Side-chain preferences of a minibinder directed at Succinivibrio Csm3

The target was Csm3 from Succinivibrio, a CRISPR/Cas-associated protein in group 7 of the RAMP superfamily. Its binding site combined a largely nonpolar helical surface with neighbouring strands and loops, and the binder was a 66-residue protein with three helices. None of the designs was made or assayed, so all structures and binding outcomes are computed predictions.

Target sequence: MRSKLTVTFLSDWQISSGIGDGYLADSMLVRNDKGLPYIPGRALKGALREGAWILSKSGRKDLKDALDLFFGTGKDNRKDNPKENHSGITYIRSAQLPEALTSLLPKDRGACEGVISDLTCNRIQTALEDDQVKDGSLRSAECGIPGLVFESELEIDSTGLKVSDEWIKQYFTAVCATVKSMGANRSRGLGNCEILINGEKPQKITLPKEVEALV

Starting binder: MKRYKDLSPEERERLLREVQKEFFGIPPDDPEFDRRFRENLSPAERERLKRKIDRFVEKFFDFVLS

Predicted complex (target, then binder):
């Protein structure tokens, strides 16, 4: 099963490498080979797993089993026998700016720096973190601007599952709708986002029909 | 193919809106733009965002069509 994911940030957002440039910011956004900001697949999968974890608290056994099946083991369900831990059957590509336009840009990281500079801004991180400024610890962080559309692909190995592709799509629609933010400093209002599967914006979160077994 | 500088103002405006829509979903001059961001961005922040989008789109065109 394959589906398109889109991520749009509704506020400034920060998904960073932790390495600054020494002049403009103490931490920088992760960038691809063209120097464009992007969302690593592991970060996107982690955000979706958090949404799936929230759904697993519903009291439905099938949603608890779905968290493990699709996203694998995490801190919440790690097994004592490490051979029983697994990464799940959900494969998520890094989310990139739209290829239809970015394909026009050269692969040289530095070639489009002047063009890209308006897609980012720098924020004073200490002013965003608490009510009080810590002495000698003012830091700046590179953030992405709101409004950018990032495109990804979700792939699920549905071989041997007892649930239909429609059940899986409804599940992931609910998971996507549950995610409200990702990245750093979410408690400070950064990283508010909207994640859509196949461009569908649900009016409300609708769970798939309860089933006795996924496999 | 026409160079960017050879486009009429009308042709330029249409292409700019197409790039805005592709990268941002809705153009900054769409009435829905402010509604989309008003819960997360102040009026001043929304105006700053619109200016950044406009500058990016202009520079993107100049870069790819030069």
């Amino acid at each position: 099963m394959r589906s398109k994911l889109t991520v749009t940030f509704l506020s400034d957002w920060q998904i960073s490498s932790g390495i600054g440039d020494g002049y403009l910011a103490d931490s920088m956004l992760v960038r691809n080979d063209k120097g464009l900001p992007y969302i690593p697949g592991r970060a996107l999968k982690g955000a979706l797993r958090e949404g799936a974890w929230i759904l697993s608290k519903s009291g439905r056994k099938d949603l608890k089993d779905a968290l493990d099946l699709f996203f694998g083991t995490g801190k919440d369900n790690r097994k004592d026998n490490p051979k029983e831990n697994h990464s799940g059957i959900t494969y998520i590509r890094s989310a990139q700016l739209p290829e239809a336009l970015t394909s026009l840009l050269p692969k040289d990281r530095g070639a489009c720096e002047g063009v890209i500079s308006d897609l980012t801004c720098n924020r004073i991180q200490t002013a965003l973190e608490d009510d009080q400024v810590k002495d000698g610890s003012l830091r700046s962080a590179e953030c992405g601007i709101p409004g950018l559309v990032f495109e990804s692909e979700l792939e699920i190995d549905s071989t041997g599952l007892k649930v239909s592709d429609e059940w899986i799509k409804q599940y992931f629609t609910a998971v996507c709708a549950t995610v409200k933010s990702m990245g750093a400093n979410r408690s400070r209002g950064l990283g508010n986002c909207e994640i859509l599967i196949n461009g569908e914006k649900p009016q409300k979160i609708t769970l798939p029909k309860e089933v006795e077994a996924l496999v | 193919m026409k160079r960017y500088k050879d486009l009429s103002p009308e042709e330029r405006e249409r292409l700019l809106r197409e790039v805005q829509k592709e990268f941002f979903g809705i153009p900054p001059d769409d009435p829905e733009f402010d509604r989309r961001f008003r819960e997360n961005l102040s009026p001043a922040e929304r105006e700053r965002l619109k200016r950044k989008i406009d500058r990016f789109v202009e520079k993107f065109f100049d870069f790819v069509l030069s």

Each trial altered the parent, the best design up to that point. Target residues are labelled as such, and all others belong to the binder.

With F23M/K52R introduced, predicted affinity held about steady. In the first helix, M23 kept the phenylalanine's contacts with target P98 and L101 and its backbone hydrogen bond to target V149. In the third helix, R52 replaced a salt bridge to target D118 with a hydrogen bond to that residue's backbone. The starting design remained the parent.

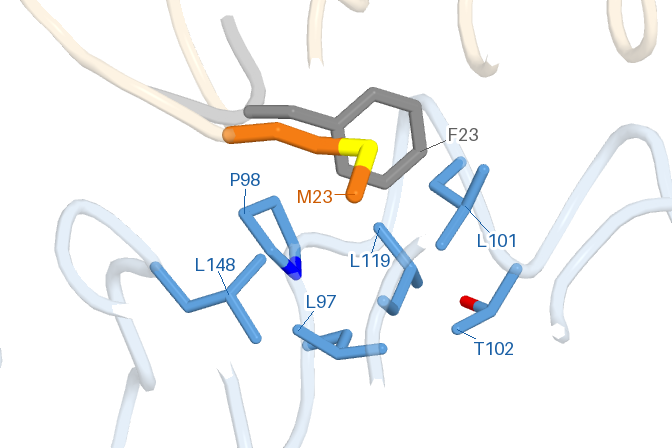
F23M near target P98, L101 and L119, with the old side chain gray, the new one orange and target residues blue. These views use one predicted model apiece and draw its polar contacts as dashes; some don't hold up in repeat predictions, and the text doesn't count them.

For F24E/F60L, the prediction was much weaker binding. The variant could not be placed reliably on the target. F24 had rested against target I145, G147 and L148, and F60 against target L101, L105 and V115, so putting a charge at one nonpolar patch and a smaller side chain at another was plausibly costly.

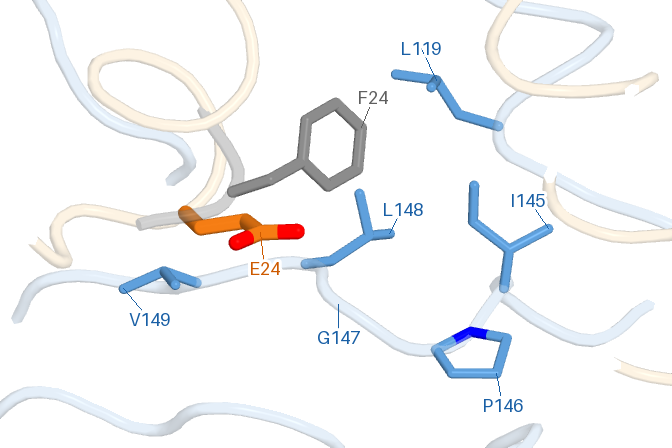
F24E beside target I145, G147 and L148.

Under L41F/L49A/K52R, modelled binding was far worse. F41, in a loop, gained target L10 and S11, and R52 kept the salt bridge, but A49 in the third helix lost target I145. Binder R36 and R48 also approached positive target residues. Lost nonpolar contact and charge repulsion may both have contributed.

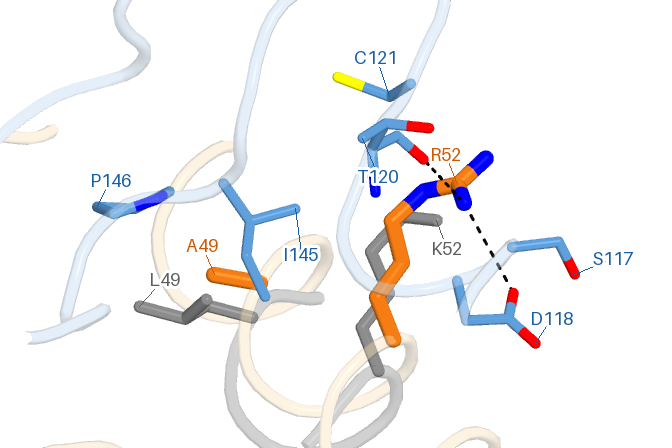
K52R and L49A near target D118, T120, I145 and P146.

The binder with R36K/K52R was expected to bind about as avidly as the parent, and was not adopted. Both changes conserved positive charge. K36, in the second helix, shifted from target T8 to L10 while retaining the salt bridge to target E194, and R52 again bonded to the backbone of target D118 and T120.

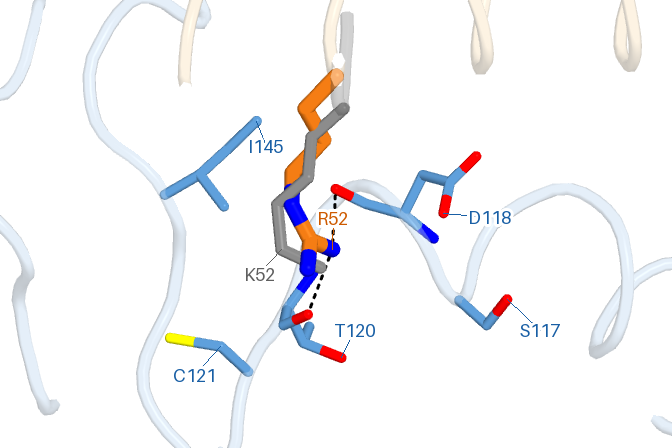
K52R beside target D118 and T120.

The L49K/K52R/K59Q changes were predicted to hurt binding severely. No dependable bound arrangement emerged. Since R52 had been tolerated in other combinations, likelier causes were a charge introduced beside target I145 and P146, or the removal of the charge with which K59 had paired with target D118.

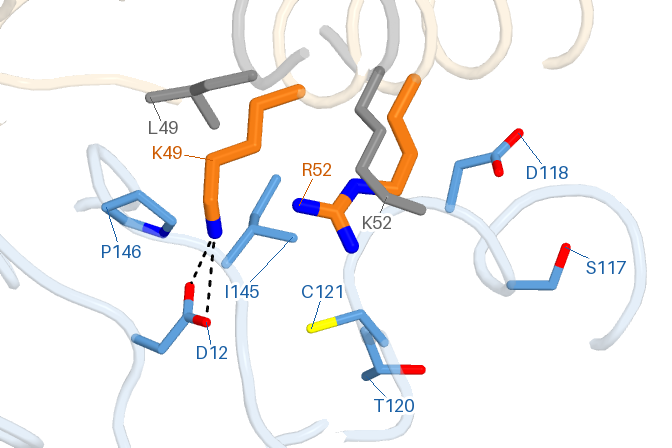
K52R and L49K near target D118, I145 and P146.

The F23Y/N40F/K59R variant showed poorer predicted binding. Y23 kept the backbone bond, but F40 could not reproduce the hydrogen bond from the loop asparagine to target N192. R59 still paired with target D118, although it lost target V115 and S117, and K52 lost its salt bridge. The weakened polar network offered one explanation.

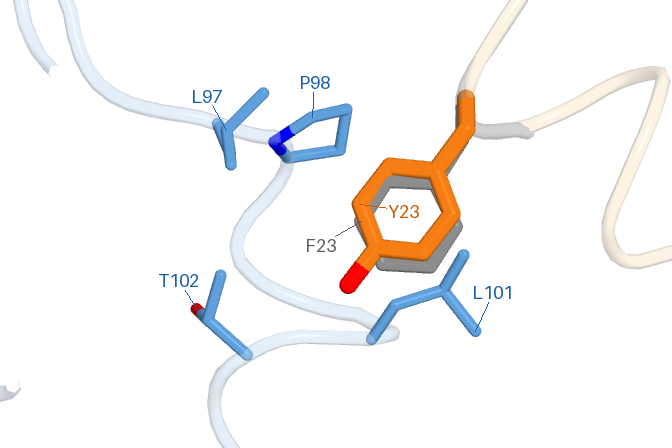
F23Y near target L97, P98 and L101.

With F23V/R55Y introduced, computed affinity stayed roughly level, and the parent was kept. The small V23 retained only target L101 and the backbone bond, while Y55 in the third helix lay against target D118 without the former salt bridge. Neither the ring at 23 nor the charge at 55 appeared essential.

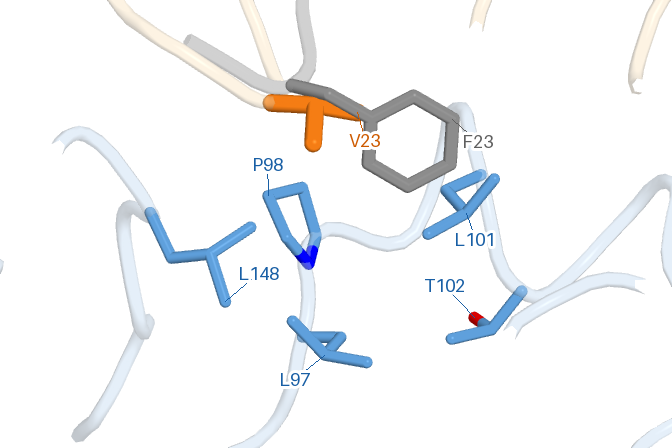
F23V near target P98 and L101.

For K52R/F63L, the call was stronger predicted binding, and this design became the parent. Near the end of the third helix, L63 kept target P106, A111, C112 and V115, and V64 picked up target L105, which F63 had touched. R52 bonded to the backbone of target D118 and T120. The smaller leucine may have let the helix settle better, although it was not tried alone.

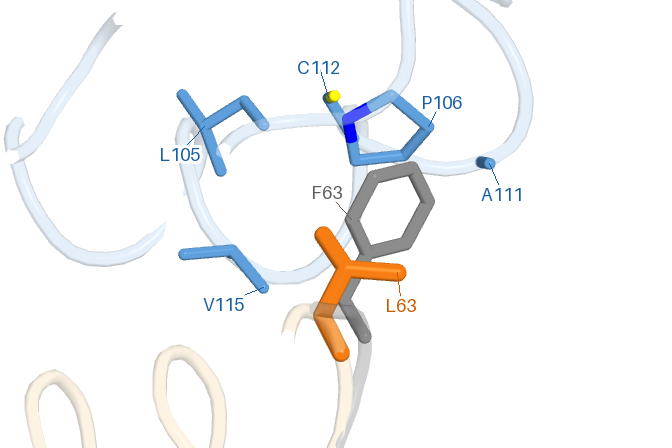
F63L among target L105, P106, A111, C112 and V115.

Under F23Y/F37K, predicted binding was much worse. Y23 bonded to the backbone of target A100 but lost the bond to target V149, while V19 and E22 lost target L101. In the second helix, K37 kept target L10 but lost G147. Displacement of the first helix and a charge on a nonpolar patch were both possible causes.

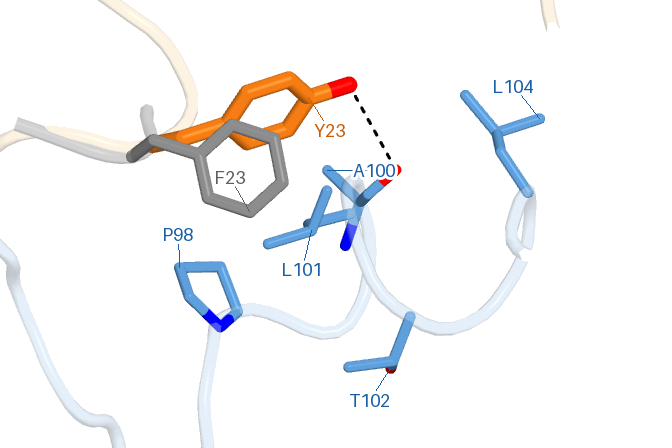
F23Y near target P98, A100 and L101.

The binder with E22V/N40T/L49F was expected to bind less avidly than the parent. V22, in the first helix, removed a negative charge near target E151, and F49 added contact with target I145. Against these apparent gains, T40 traded the hydrogen bond to target N192 for one to the backbone of target L10, perhaps a poor exchange.

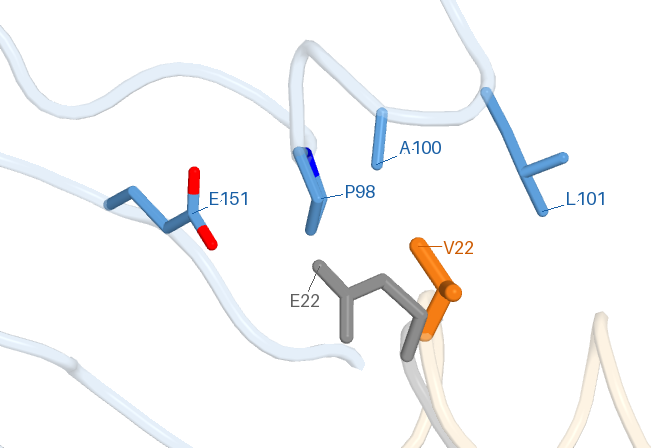
E22V near target P98, L101 and E151.

The L16R/E22I/F23M changes were predicted to help binding, and all were carried forward. I22 kept target P98 and L101 without the glutamate's likely repulsion from target E151, and M23 added target L97. R16 made no lasting contact. A more nonpolar face on the first helix probably suited this surface, though the individual effects were not separated.

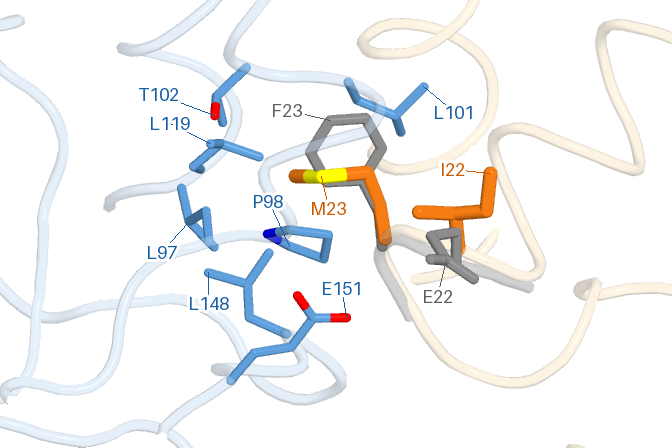
F23M and E22I near target L97, P98, L101 and E151.

The I22F/F37I/K59M variant showed far poorer modelled binding. The bulky F22 shifted from target P98 toward A100 and L104, and M23 lost target L97 and P98. I37 kept the phenylalanine's partners, but the uncharged M59 gave up the salt bridge to target D118 and only grazed the surface.

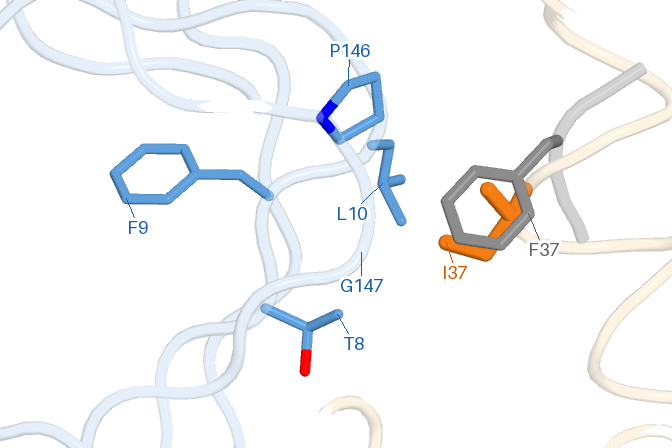
F37I near target L10 and G147.

With R36A/R55K/F56S introduced, predicted affinity fell. A36 and K55 lost salt bridges to target E194 and D118, respectively, and S56 in the third helix lost target V115 and L119. A small polar serine seemed ill suited to covering those nonpolar residues.

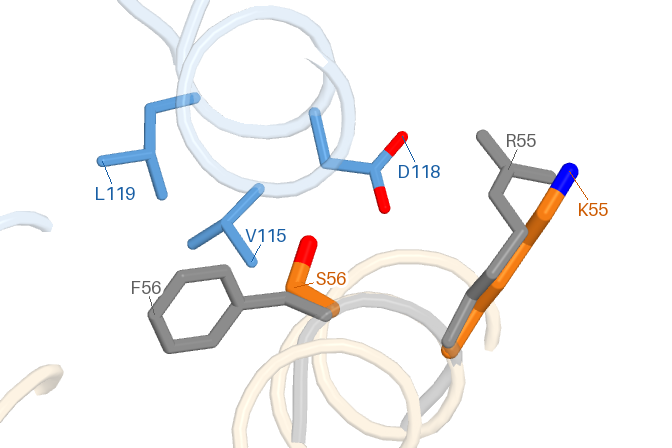
F56S and R55K near target V115, D118 and L119.

For F37L/N40T/F56V, the prediction was weaker binding. L37 lost target G147, V56 lost target V115, and T40 again bonded to the backbone of target L10 instead of to target N192. The smaller side chains apparently covered their patches less fully than the rings had.

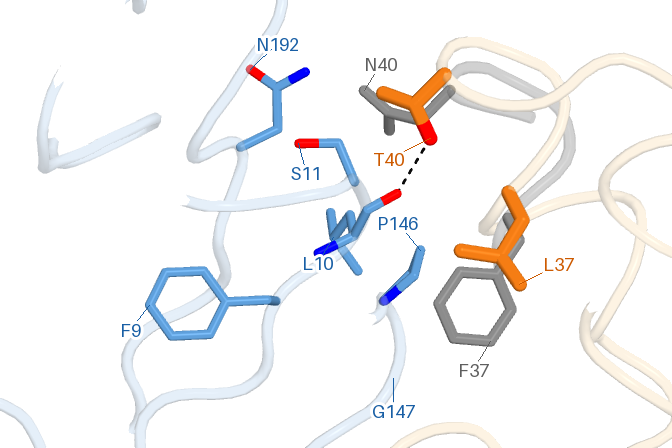
N40T and F37L near target L10, G147 and N192.

Under R36Y/F37R/F60H, computed binding was far worse. The bound position was too uncertain to assign contacts. The changes removed the charge facing target E194 and put polar groups where F37 had met target L10 and F60 had met target L101, L104 and L105, probably a poor match for these leucines.

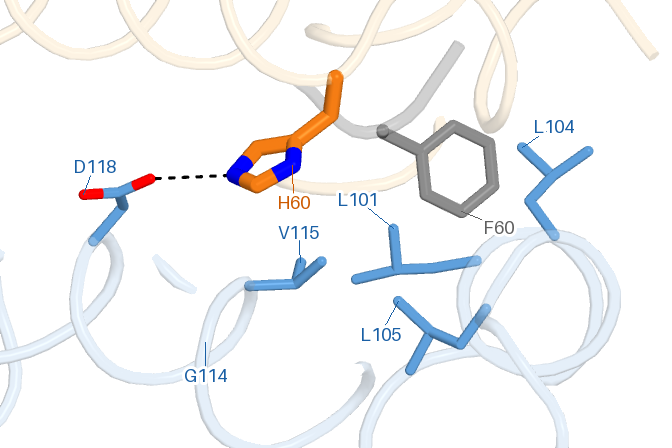
F60H near target L101, L104 and L105.

The binder with P27N/R36K/F61L was expected to bind more avidly than the parent, and replaced it. K36 lay against target L10 without the salt bridge to target E194, while M23 traded target P98 for L148 and F60 gained target V115. Neither N27, in a loop, nor L61, in the third helix, made sustained target contact, and the contacts did not clearly explain the gain.

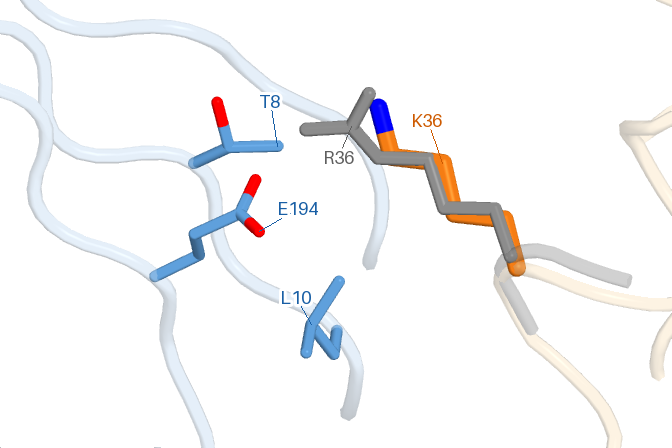
R36K near target T8, L10 and E194.

This last design was the best overall, with a confidently modelled interface and much stronger predicted binding than the start. It carried L16R/E22I/F23M/P27N/R36K/K52R/F61L/F63L.

Final binder: MKRYKDLSPEERERLRREVQKIMFGINPDDPEFDRKFRENLSPAERERLKRRIDRFVEKFLDLVLS

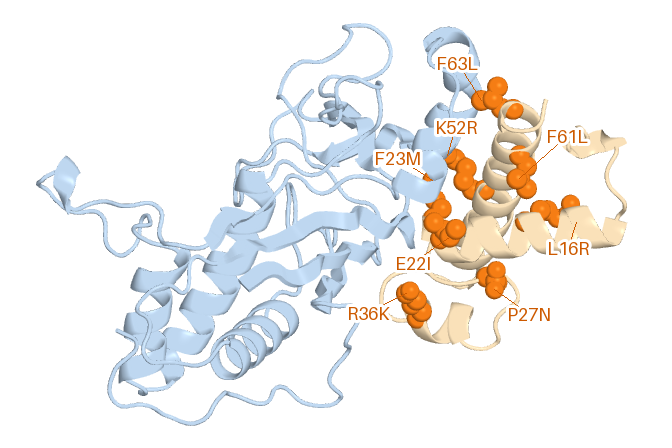
The final complex, with the target pale blue, the binder pale orange and side chains that differ from the start as orange spheres.

Because changes always came in groups, preferences at single positions remained inferences. The predictions favored a broad nonpolar interface, with I22 and M23 over target L101, F24 against target I145 and L148, F37 over target L10 and G147, and L41 and L49 at target P146. Along the target's helices they favored the rings of F56 and F60, followed by the smaller L63. The favored polar anchors were the backbone bond from position 23 to target V149, N40 at target N192, K59 at target D118 and R52 at the nearby target backbone, whereas the salt bridges from positions 36 and 55 appeared dispensable. The predictions argued against charged or polar groups at 24, 37, 49 and 60, smaller side chains at 37, 56 and 60, tyrosine at 23, and replacement of N40 or K59.